# Fitting a nanobody to RegA

This site on the photosynthetic apparatus regulatory protein RegA from Fundidesulfovibrio mixes exposed hydrophobic side chains with acidic residues and open loop backbone. A binder has to cover the greasy parts without stripping water from polar groups that then find no partner. All structures and binding outcomes here are computed predictions, not measurements.

Target: MQQEPIELLVVDDETPVRLSLAAYLEDEGFRVRTAESAEQAISSATEHPPVLAVVDLRLPGMDGASLILELAKRLPGMKFLIHTGSTKFSLSDDLKSAGLDDSQVFFKPVLDMGDMAAKILQLVQGPTR

Starting nanobody: QVQLVETGGGSVQAGDSLTLSCAASERIDSIDSLGWYRQVPGKEREPVAALYVRTGITNYADSVEGRFTISRDNAKNTMYLRMSSLKPEDTAVYYCAAGEILRRGRSRIYWGQGTQVTVSS

Computed backbone of the complex, before any changes:
Amino acid sequence: MQQEPIELLVVDDETPVRLSLAAYLEDEGFRVRTAESAEQAISSATEHPPVLAVVDLRLPGMDGASLILELAKRLPGMKFLIHTGSTKFSLSDDLKSAGLDDSQVFFKPVLDMGDMAAKILQLVQGPTR
Amino acid sequence: QVQLVETGGGSVQAGDSLTLSCAASERIDSIDSLGWYRQVPGKEREPVAALYVRTGITNYADSVEGRFTISRDNAKNTMYLRMSSLKPEDTAVYYCAAGEILRRGRSRIYWGQGTQVTVSS
């Protein structure tokens, strides 16, 4: 039996951060695409829907919170993690209504990358034994 | 097991610079990531800076980017946080940390005991 890799989209406008995170997630066995803007992320996700997107809140143009809400509307069932450098951030009611909770928020810089990978697996595959 | 000890904290004025040091009991080049966190009383620790050992890539919280620099000296088994243009909101206990990625969504974090930084206006 052959299993397709879980397909992820990483959205971050800071190239070193975006590429470093993508490389780590690929090492964990994920298939990762990247986008450097919300517009690029929407185009990519609409053409080939990923299972989950890791989204930076600070993006040029449309911000990451608006991107999440737009993608959740267009692609029901898509999952999200927030990857933000803003330590003052808290989830809005709109994001909570879209299904996000505090455990899906990762503050930059992430030291515990294993925790991120574990959360992705939980959201995509459900609770593990 | 890695033990971490912070030094270099103290009281300074807004606009000053300060460098924190973190000495490790074991080689830091065998660790996947190095970092600094800070905590204001009554709040959770928040990340400040990280250095990913294999790639040398650094990453910073938005509130400190451009002002703080994380670095290391493998020969001294020490990492540093150089803080410039300090603001009163930088007042916190600063913790150094080291992360080991054990794969399959597992990791281990080692924490220092913390050092106080106080910035007066």
């Amino acid at each position: 039996m052959q299993q397709e890799p879980i397909e992820l989209l990483v959205v971050d406008d800071e190239t070193p951060v975006r590429l470093s995170l993508a490389a780590y997630l690929e090492d964990e066995g994920f298939r990762v695409r990247t986008a450097e803007s919300a517009e690029q992320a929407i185009s990519s996700a609409t053409e080939h829907p990923p299972v989950l997107a890791v989204v930076d809140l600070r993006l040029p143009g449309m911000d990451g919170a608006s991107l999440i809400l737009e993608l959740a509307k267009r692609l029901p069932g898509m999952k999200f993690l927030i990857h933000t450098g803003s330590t003052k951030f808290s989830l809005s009611d709109d994001l909570k209504s879209a299904g996000l909770d505090d455990s899906q928020v990762f503050f930059k810089p992430v030291l515990d990358m294993g925790d991120m990978a574990a959360k992705i697996l939980q959201l995509v595959q459900g609770p593990t034994r | 097991q890695v033990q971490l000890v912070e030094t270099g904290g103290g009281s300074v004025q807004a606009g000053d610079s300060l460098t924190l040091s973190c000495a490790a009991s074991e080689r830091i080049d065998s660790i996947d990531s190095l970092g600094w966190y800070r905590q204001v009383p009554g709040k959770e620790r928040e990340p400040v800076a990280a250095l990913y050992v294999r790639t040398g890539i650094t990453n910073y919280a938005d509130s400190v980017e451009g002002r703080f620099t994380i670095s290391r000296d493998n020969a001294k088994n020490t990492m540093y946080l150089r803080m410039s243009s300090l603001k009163p909101e930088d007042t916190a206990v600063y913790y150094c940390a080291a992360g080991e990625i054990l794969r399959r969504g597992r990791s281990r974090i080692y924490w220092g005991q913390g050092t106080q930084v106080t910035v007066s206006s």

Numbering is sequential along each chain, not an antibody scheme. Target residues are labelled as such or as RegA's; all others are the nanobody's.

## Round 1: Ser33Ile

Ser33 in CDR1 rests against RegA Leu111 and hydrogen-bonds to its backbone. With isoleucine, predicted affinity rises, and the change is kept. The hydrogen bond goes, but Ile33 reaches both Leu111 and Met113 of the target, and neighbouring residues engage its Tyr24. The extra nonpolar contact may contribute.

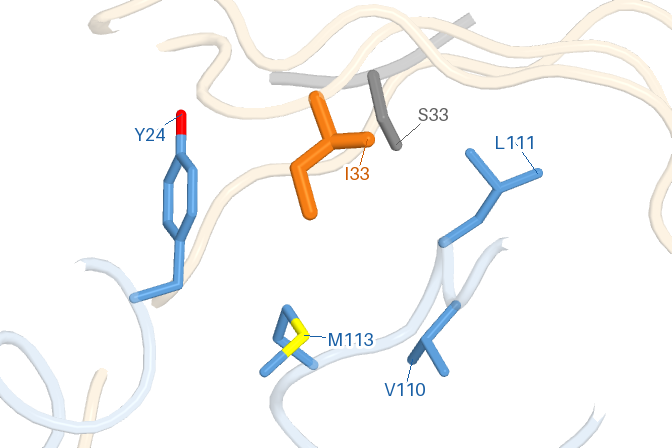
Ser33Ile beside RegA Tyr24, Leu111 and Met113, with the old side chain gray, the new one orange and target residues blue. Here and below, any dashes link polar atoms that lie close in one sampled model; a bond that most other predictions lack is treated as absent in the text.

## Round 2: Gly105Ala

Gly105 in CDR3 hydrogen-bonds through its backbone to RegA Glu28. Alanine ranks better and is carried forward. The bond survives, Ala105 meets target Ala117 and Ala118, and Ser107 bonds to the backbone of target Gly114. The methyl probably fills a shallow space against the helix.

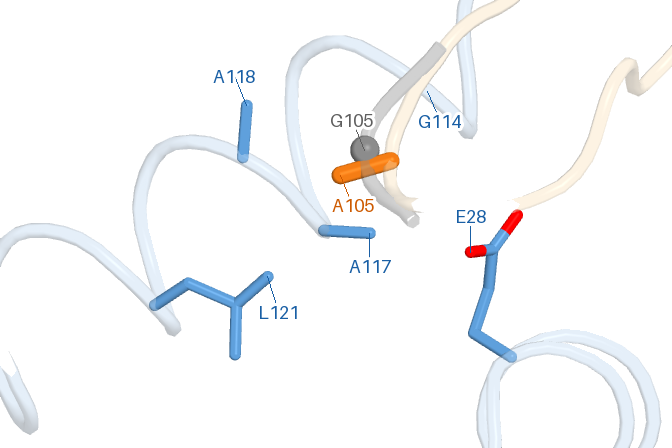
Gly105Ala with RegA Glu28, Gly114, Ala117 and Ala118.

## Round 3: Gly35Pro + Ala50Asn + Arg106Ser

Ala50 in CDR2 lies against RegA Pro109, while Gly35 and Arg106 only graze target Leu111 and Gly114, respectively. Predicted affinity falls sharply, and the set is dropped. No reliable pose emerges. Proline could distort its strand, or asparagine crowd a nonpolar contact, but the effects cannot be separated.

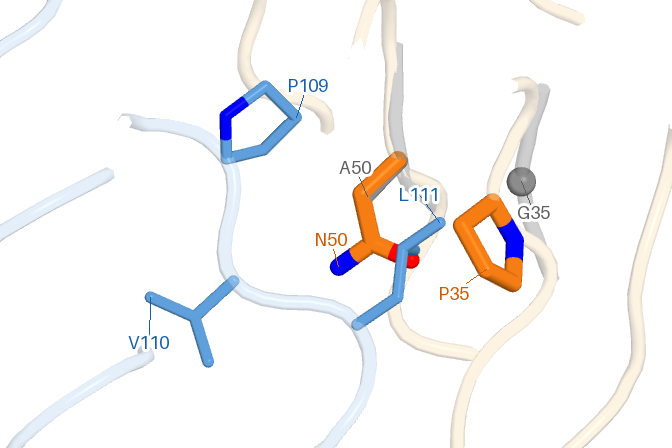
Ala50Asn and Gly35Pro, overlaid on the earlier pose, near RegA Pro109, Val110 and Leu111.

## Round 4: Arg103Gly

Arg103 in CDR3 hydrogen-bonds to the backbone of RegA Asp27. Glycine ranks about the same, so arginine stays. Gly103 merely brushes target Glu28, and some contacts with target Tyr24 and Ser20 disappear, apparently at little net cost.

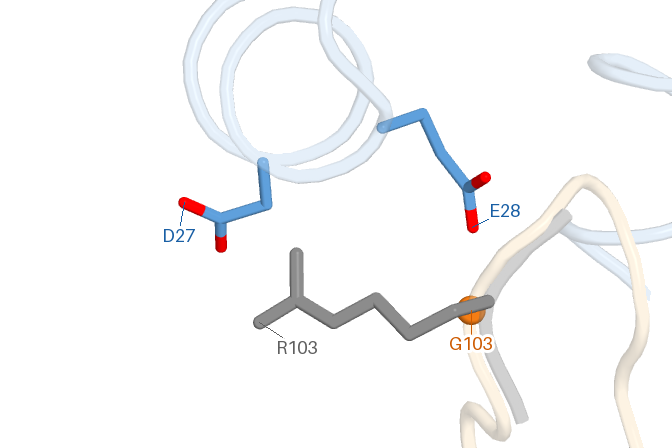
Arg103Gly beside RegA Asp27 and Glu28.

## Round 5: Ile109Leu

Ile109 in CDR3 leans on RegA Asp112. Leucine leaves predicted affinity essentially unchanged and is not adopted. It touches target Leu111 instead, which looks like an even trade.

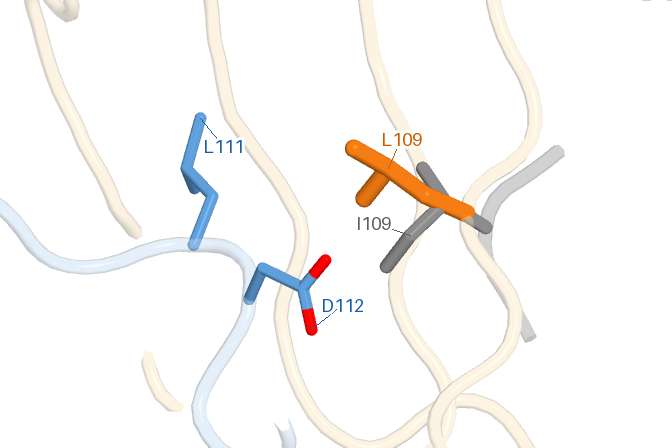
Ile109Leu with RegA Leu111 and Asp112.

## Round 6: Ile101Tyr

Ile101 in CDR3 sits against RegA Tyr24 and Met113. The predicted effect of tyrosine is negative, and isoleucine remains. The ring keeps both partners, but Asp32 and Tyr52 lose contacts with target Tyr24, and Tyr52 loses its bond to the backbone of target Val110. In these surroundings, the extra bulk seems to displace its neighbours.

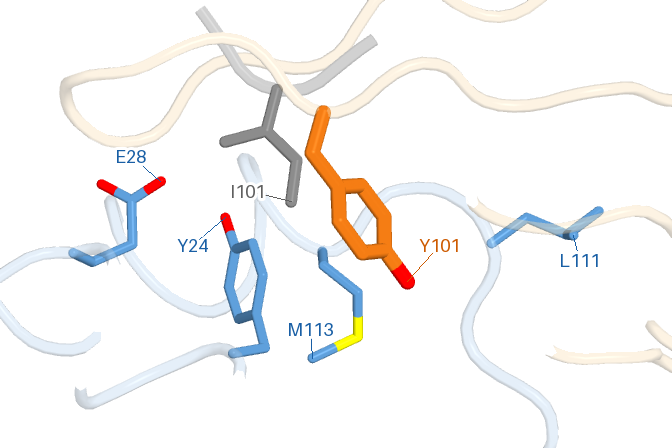
Ile101Tyr among RegA Tyr24, Glu28, Leu111 and Met113.

## Round 7: Ile33Ala + Ile101Tyr + Ile109Leu

Ile33 touches RegA Leu111 and Met113, Ile101 its Tyr24 and Met113, and Ile109 its Asp112. Together the changes are expected to enhance affinity, and this becomes the best design so far.

Tyr101 holds the old contacts and adds a hydrogen bond to the backbone of target Leu111, a residue that Ala33 and Leu109 both touch. Tyr52 now reaches target Met113. Since neither Tyr101 nor Leu109 helps alone, shrinking residue 33 plausibly makes room for the ring, although Ile33Ala is not tested separately.

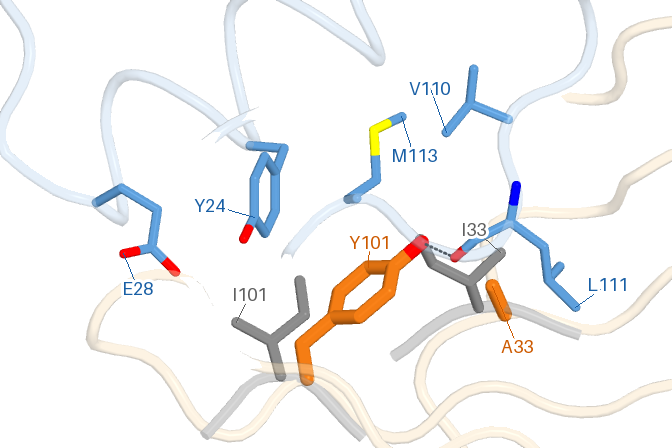
Ile101Tyr and Ile33Ala with RegA Tyr24, Leu111 and Met113.

## Round 8: Leu34Met + Ala98Gly + Arg104Gly

Leu34 and Ala98 lie at the fringe of RegA Leu111, and the backbone of Arg104 bonds to target Glu28. The combination ranks worse and is discarded. Met34 remains marginal, and neither glycine keeps a steady contact. The glycines may loosen CDR3, but no single change can be blamed.

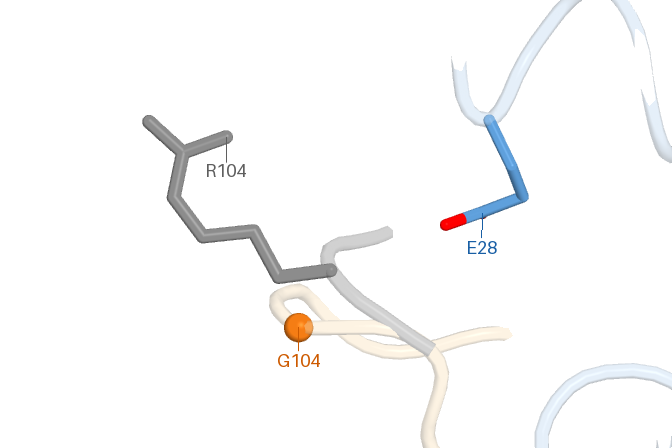
Arg104Gly beside RegA Glu28.

## Round 9: Arg54Lys

Arg54 in CDR2 forms a salt bridge with RegA Asp27. Lysine ranks far worse and is not kept. The variant cannot be placed with confidence, so there are no contacts to explain so large an effect from a change that preserves charge.

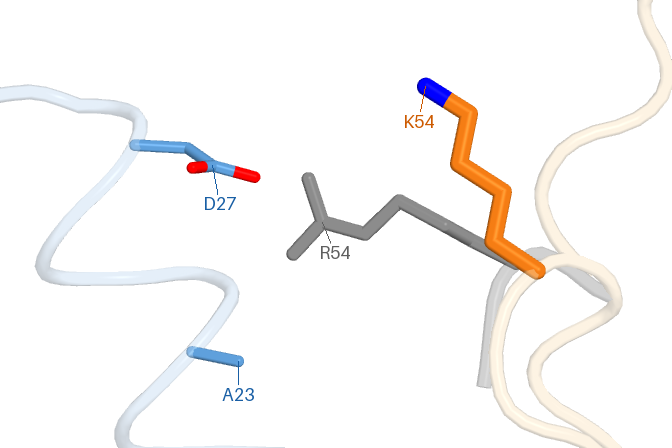
Arg54Lys, overlaid on the earlier pose, near RegA Ala23 and Asp27.

## Round 10: Ile57Val

Ile57 in CDR2 rests on Pro16 and Ser20 of a RegA helix. Predicted affinity rises with valine, which is retained. Val57 keeps both partners, Tyr52 leaves target Ser20, and Asp62 gains a bond to the backbone of target Ser86. The shorter side chain may let the nanobody settle a little differently.

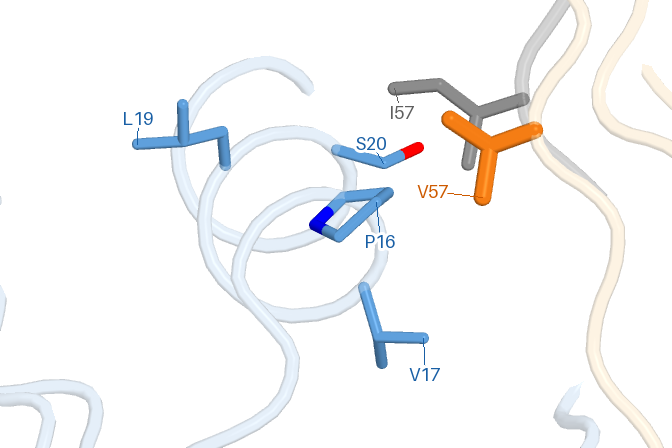
Ile57Val against RegA Pro16, Val17 and Ser20.

## Round 11: Tyr52Arg

Tyr52 in CDR2 bonds to the backbone of RegA Val110 and touches its Met113. Arginine is expected to reduce affinity greatly and is rejected. It makes the same contacts, but Tyr101 gives up its Leu111 bond and Met113 contact on the target in favor of target Glu28. The aromatic ring at 52 probably helps organize this hydrophobic cluster.

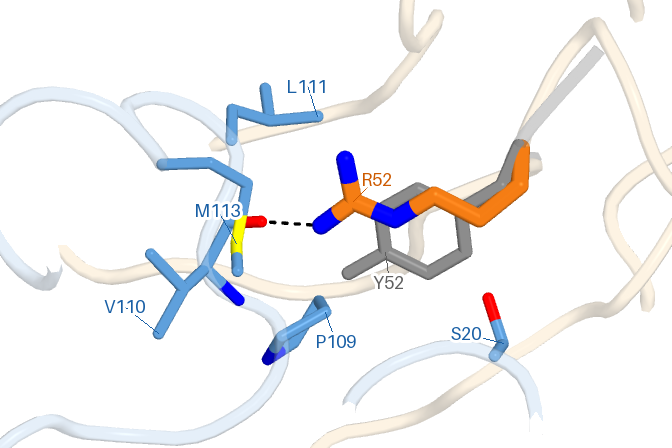
Tyr52Arg with RegA Val110, Leu111 and Met113.

## Round 12: Arg54Lys

Arg54, still paired with RegA Asp27, is changed again, now with Val57 present. Predicted affinity holds level, and arginine stays. Lys54 preserves the salt bridge, so either cation can apparently serve here. The contacts do not explain the contrast with round 9.

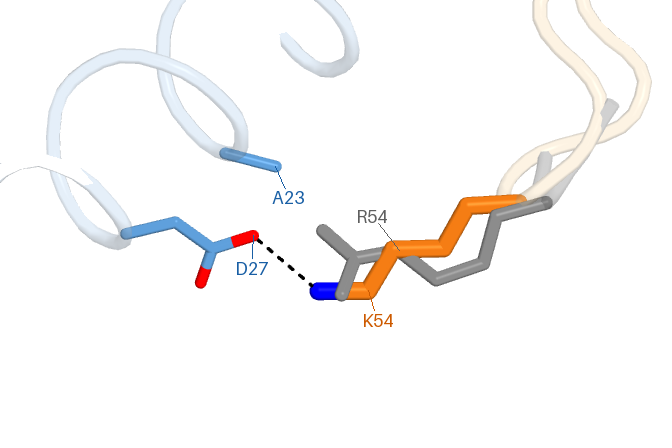
Arg54Lys beside RegA Ala23 and Asp27.

## Round 13: Tyr101Ile

Tyr101 lies against RegA Tyr24 and Met113 and bonds to the backbone of its Leu111. The reversal ranks worse, so tyrosine stays. Ile101 keeps only target Tyr24, and Tyr52 loses target Met113. This isolates a benefit of tyrosine that, given round 6, depends on its surroundings.

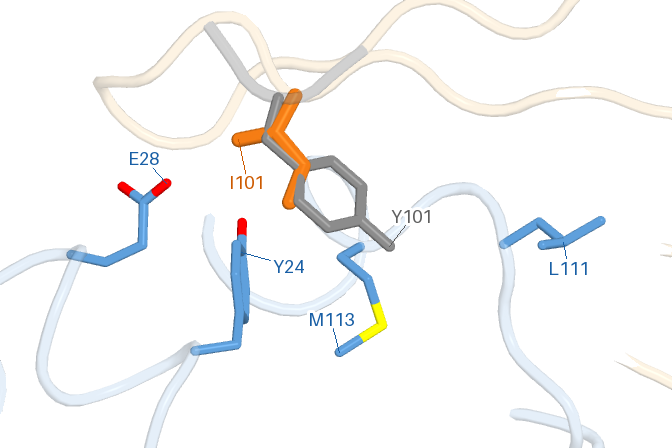
Tyr101Ile among RegA Tyr24, Leu111 and Met113.

## Round 14: Arg103Gly

In the best design so far, Arg103 only skims RegA Glu28. The predicted effect of glycine is positive, and it is carried forward. The contacts are unchanged and offer no explanation. Unlike in round 4, arginine has no hydrogen bond to lose, and glycine may ease the loop's conformation.

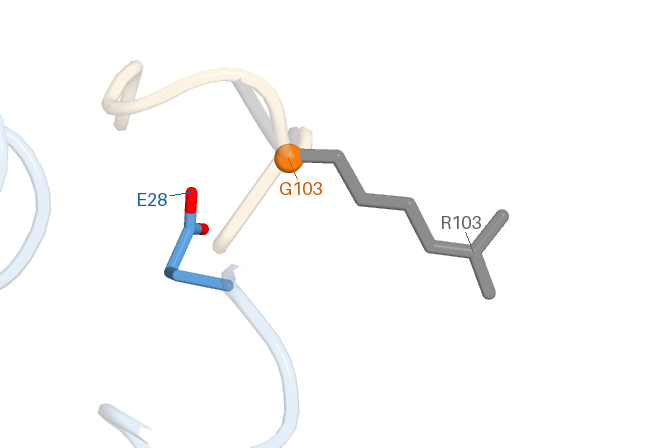
Arg103Gly near RegA Glu28.

## Round 15: Val57Glu + Asn59Tyr + Leu109Val

Val57 touches RegA Pro16 and Ser20, Asn59 its Val17 and Pro109, and Leu109 its Leu111 and Asp112. Predicted affinity falls steeply, and none of the changes is kept.

Glu57 loses target Ser20, Tyr59 trades target Val17 for Lys108, and Val109 keeps its partners. Framework contacts from Glu46 to target Thr87 and from Pro47 to target Phe107 vanish. Added charge and bulk in CDR2 may lever the framework away, though no change is isolated.

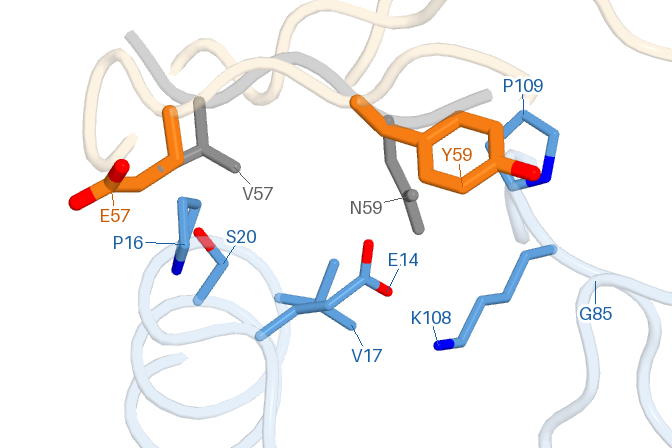
Asn59Tyr and Val57Glu with RegA Pro16, Val17, Ser20, Lys108 and Pro109.

## Round 16: Gly103Ser

Gly103 makes only glancing contact with RegA Glu28. Serine ranks far worse and is set aside. It has no steady partner, and Pro47 loses target Thr87. That hardly accounts for the size of the drop; the loop may now prefer a backbone shape most accessible to glycine.

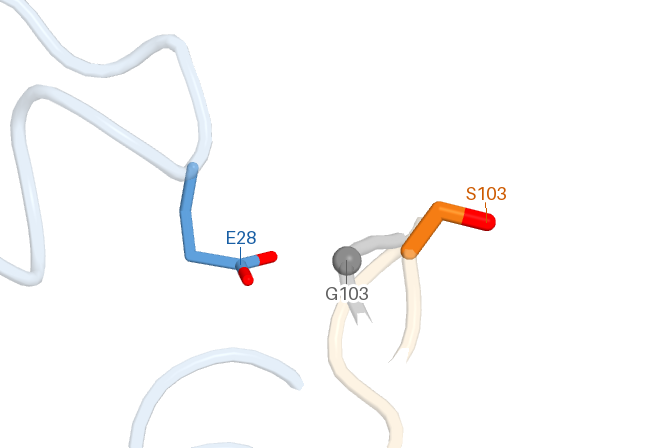
Gly103Ser near RegA Glu28.

## Round 17: Arg106Lys

Arg106 in CDR3 scarcely reaches RegA Gly114. The predicted effect of lysine is neutral, and arginine stays. Lys106 is equally peripheral, which probably explains the indifference.

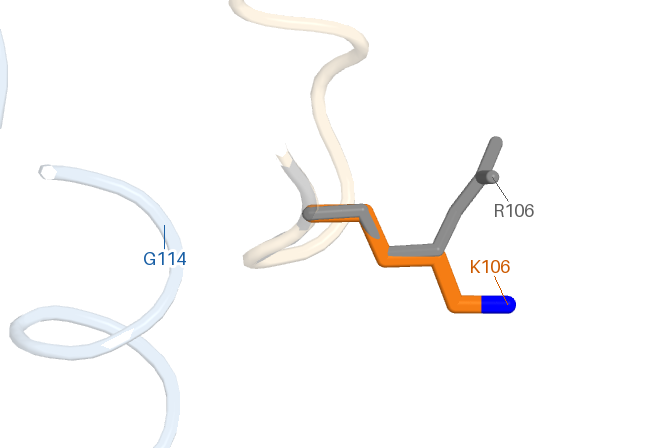
Arg106Lys beside RegA Gly114.

## Round 18: Tyr101Gly

Tyr101 spans RegA Tyr24, Met113 and the Leu111 backbone. With glycine, predicted affinity falls a long way, so tyrosine is retained. Gly101 has no stable contact, and although Leu102 meets target Asp112, Ala105 loses target Glu28, Ala117 and Ala118. A side chain at 101 seems to position the rest of CDR3.

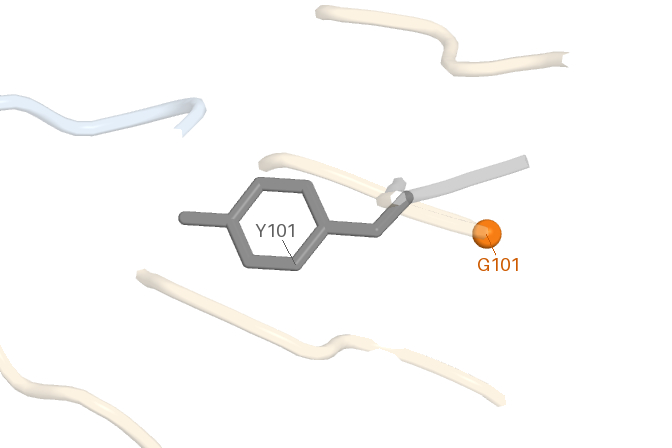
Tyr101Gly, with the old binder overlaid on the new pose.

## The final design

The overall best comes from round 14 and ranks far better than the start, with a confidently predicted interface. It carries Ser33Ala + Ile57Val + Ile101Tyr + Arg103Gly + Gly105Ala + Ile109Leu.

Final sequence: QVQLVETGGGSVQAGDSLTLSCAASERIDSIDALGWYRQVPGKEREPVAALYVRTGVTNYADSVEGRFTISRDNAKNTMYLRMSSLKPEDTAVYYCAAGEYLGRARSRLYWGQGTQVTVSS

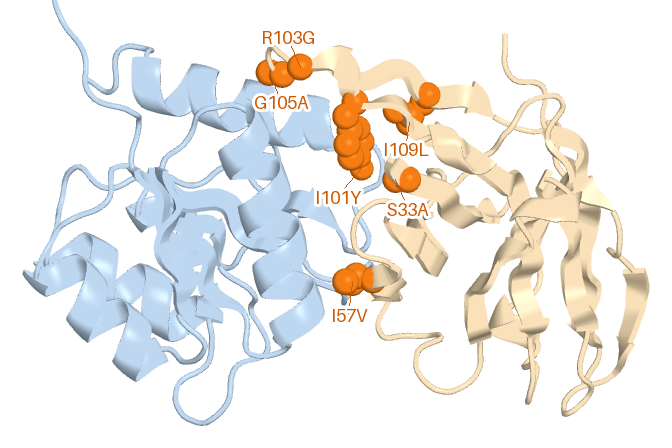
The final complex, with RegA pale blue, the nanobody pale orange and side chains that differ from the start as orange spheres.

## What RegA wants from a binder

The predictions favor a hydrophobic cluster around target Leu111 and Met113, with Tyr52 and Tyr101 supplying both aromatic surface and hydrogen bonds to the target's backbone. Ala33, Tyr37 and Leu109 complete the cluster. These positions are best chosen together, since Tyr101 is favored alongside Ala33 and Leu109 but not with isoleucine at both.

Around this core, they favor compact residues: valine at 57, alanine at 105 and, in the final loop, glycine at 103. The modelled rim pairs Arg54 with target Asp27 and Asp62 with target Arg58, while framework Glu46 and Pro47 meet target Thr87 and its surroundings. Arginine is the safer choice at 54, where lysine is erratic; position 106 accepts either.

They disfavor arginine at 52, glycine at 101 and serine at 103. Combinations that add bulk or charge to CDR2, or put glycine at 98 and 104, also fare poorly, though the individual causes remain unresolved.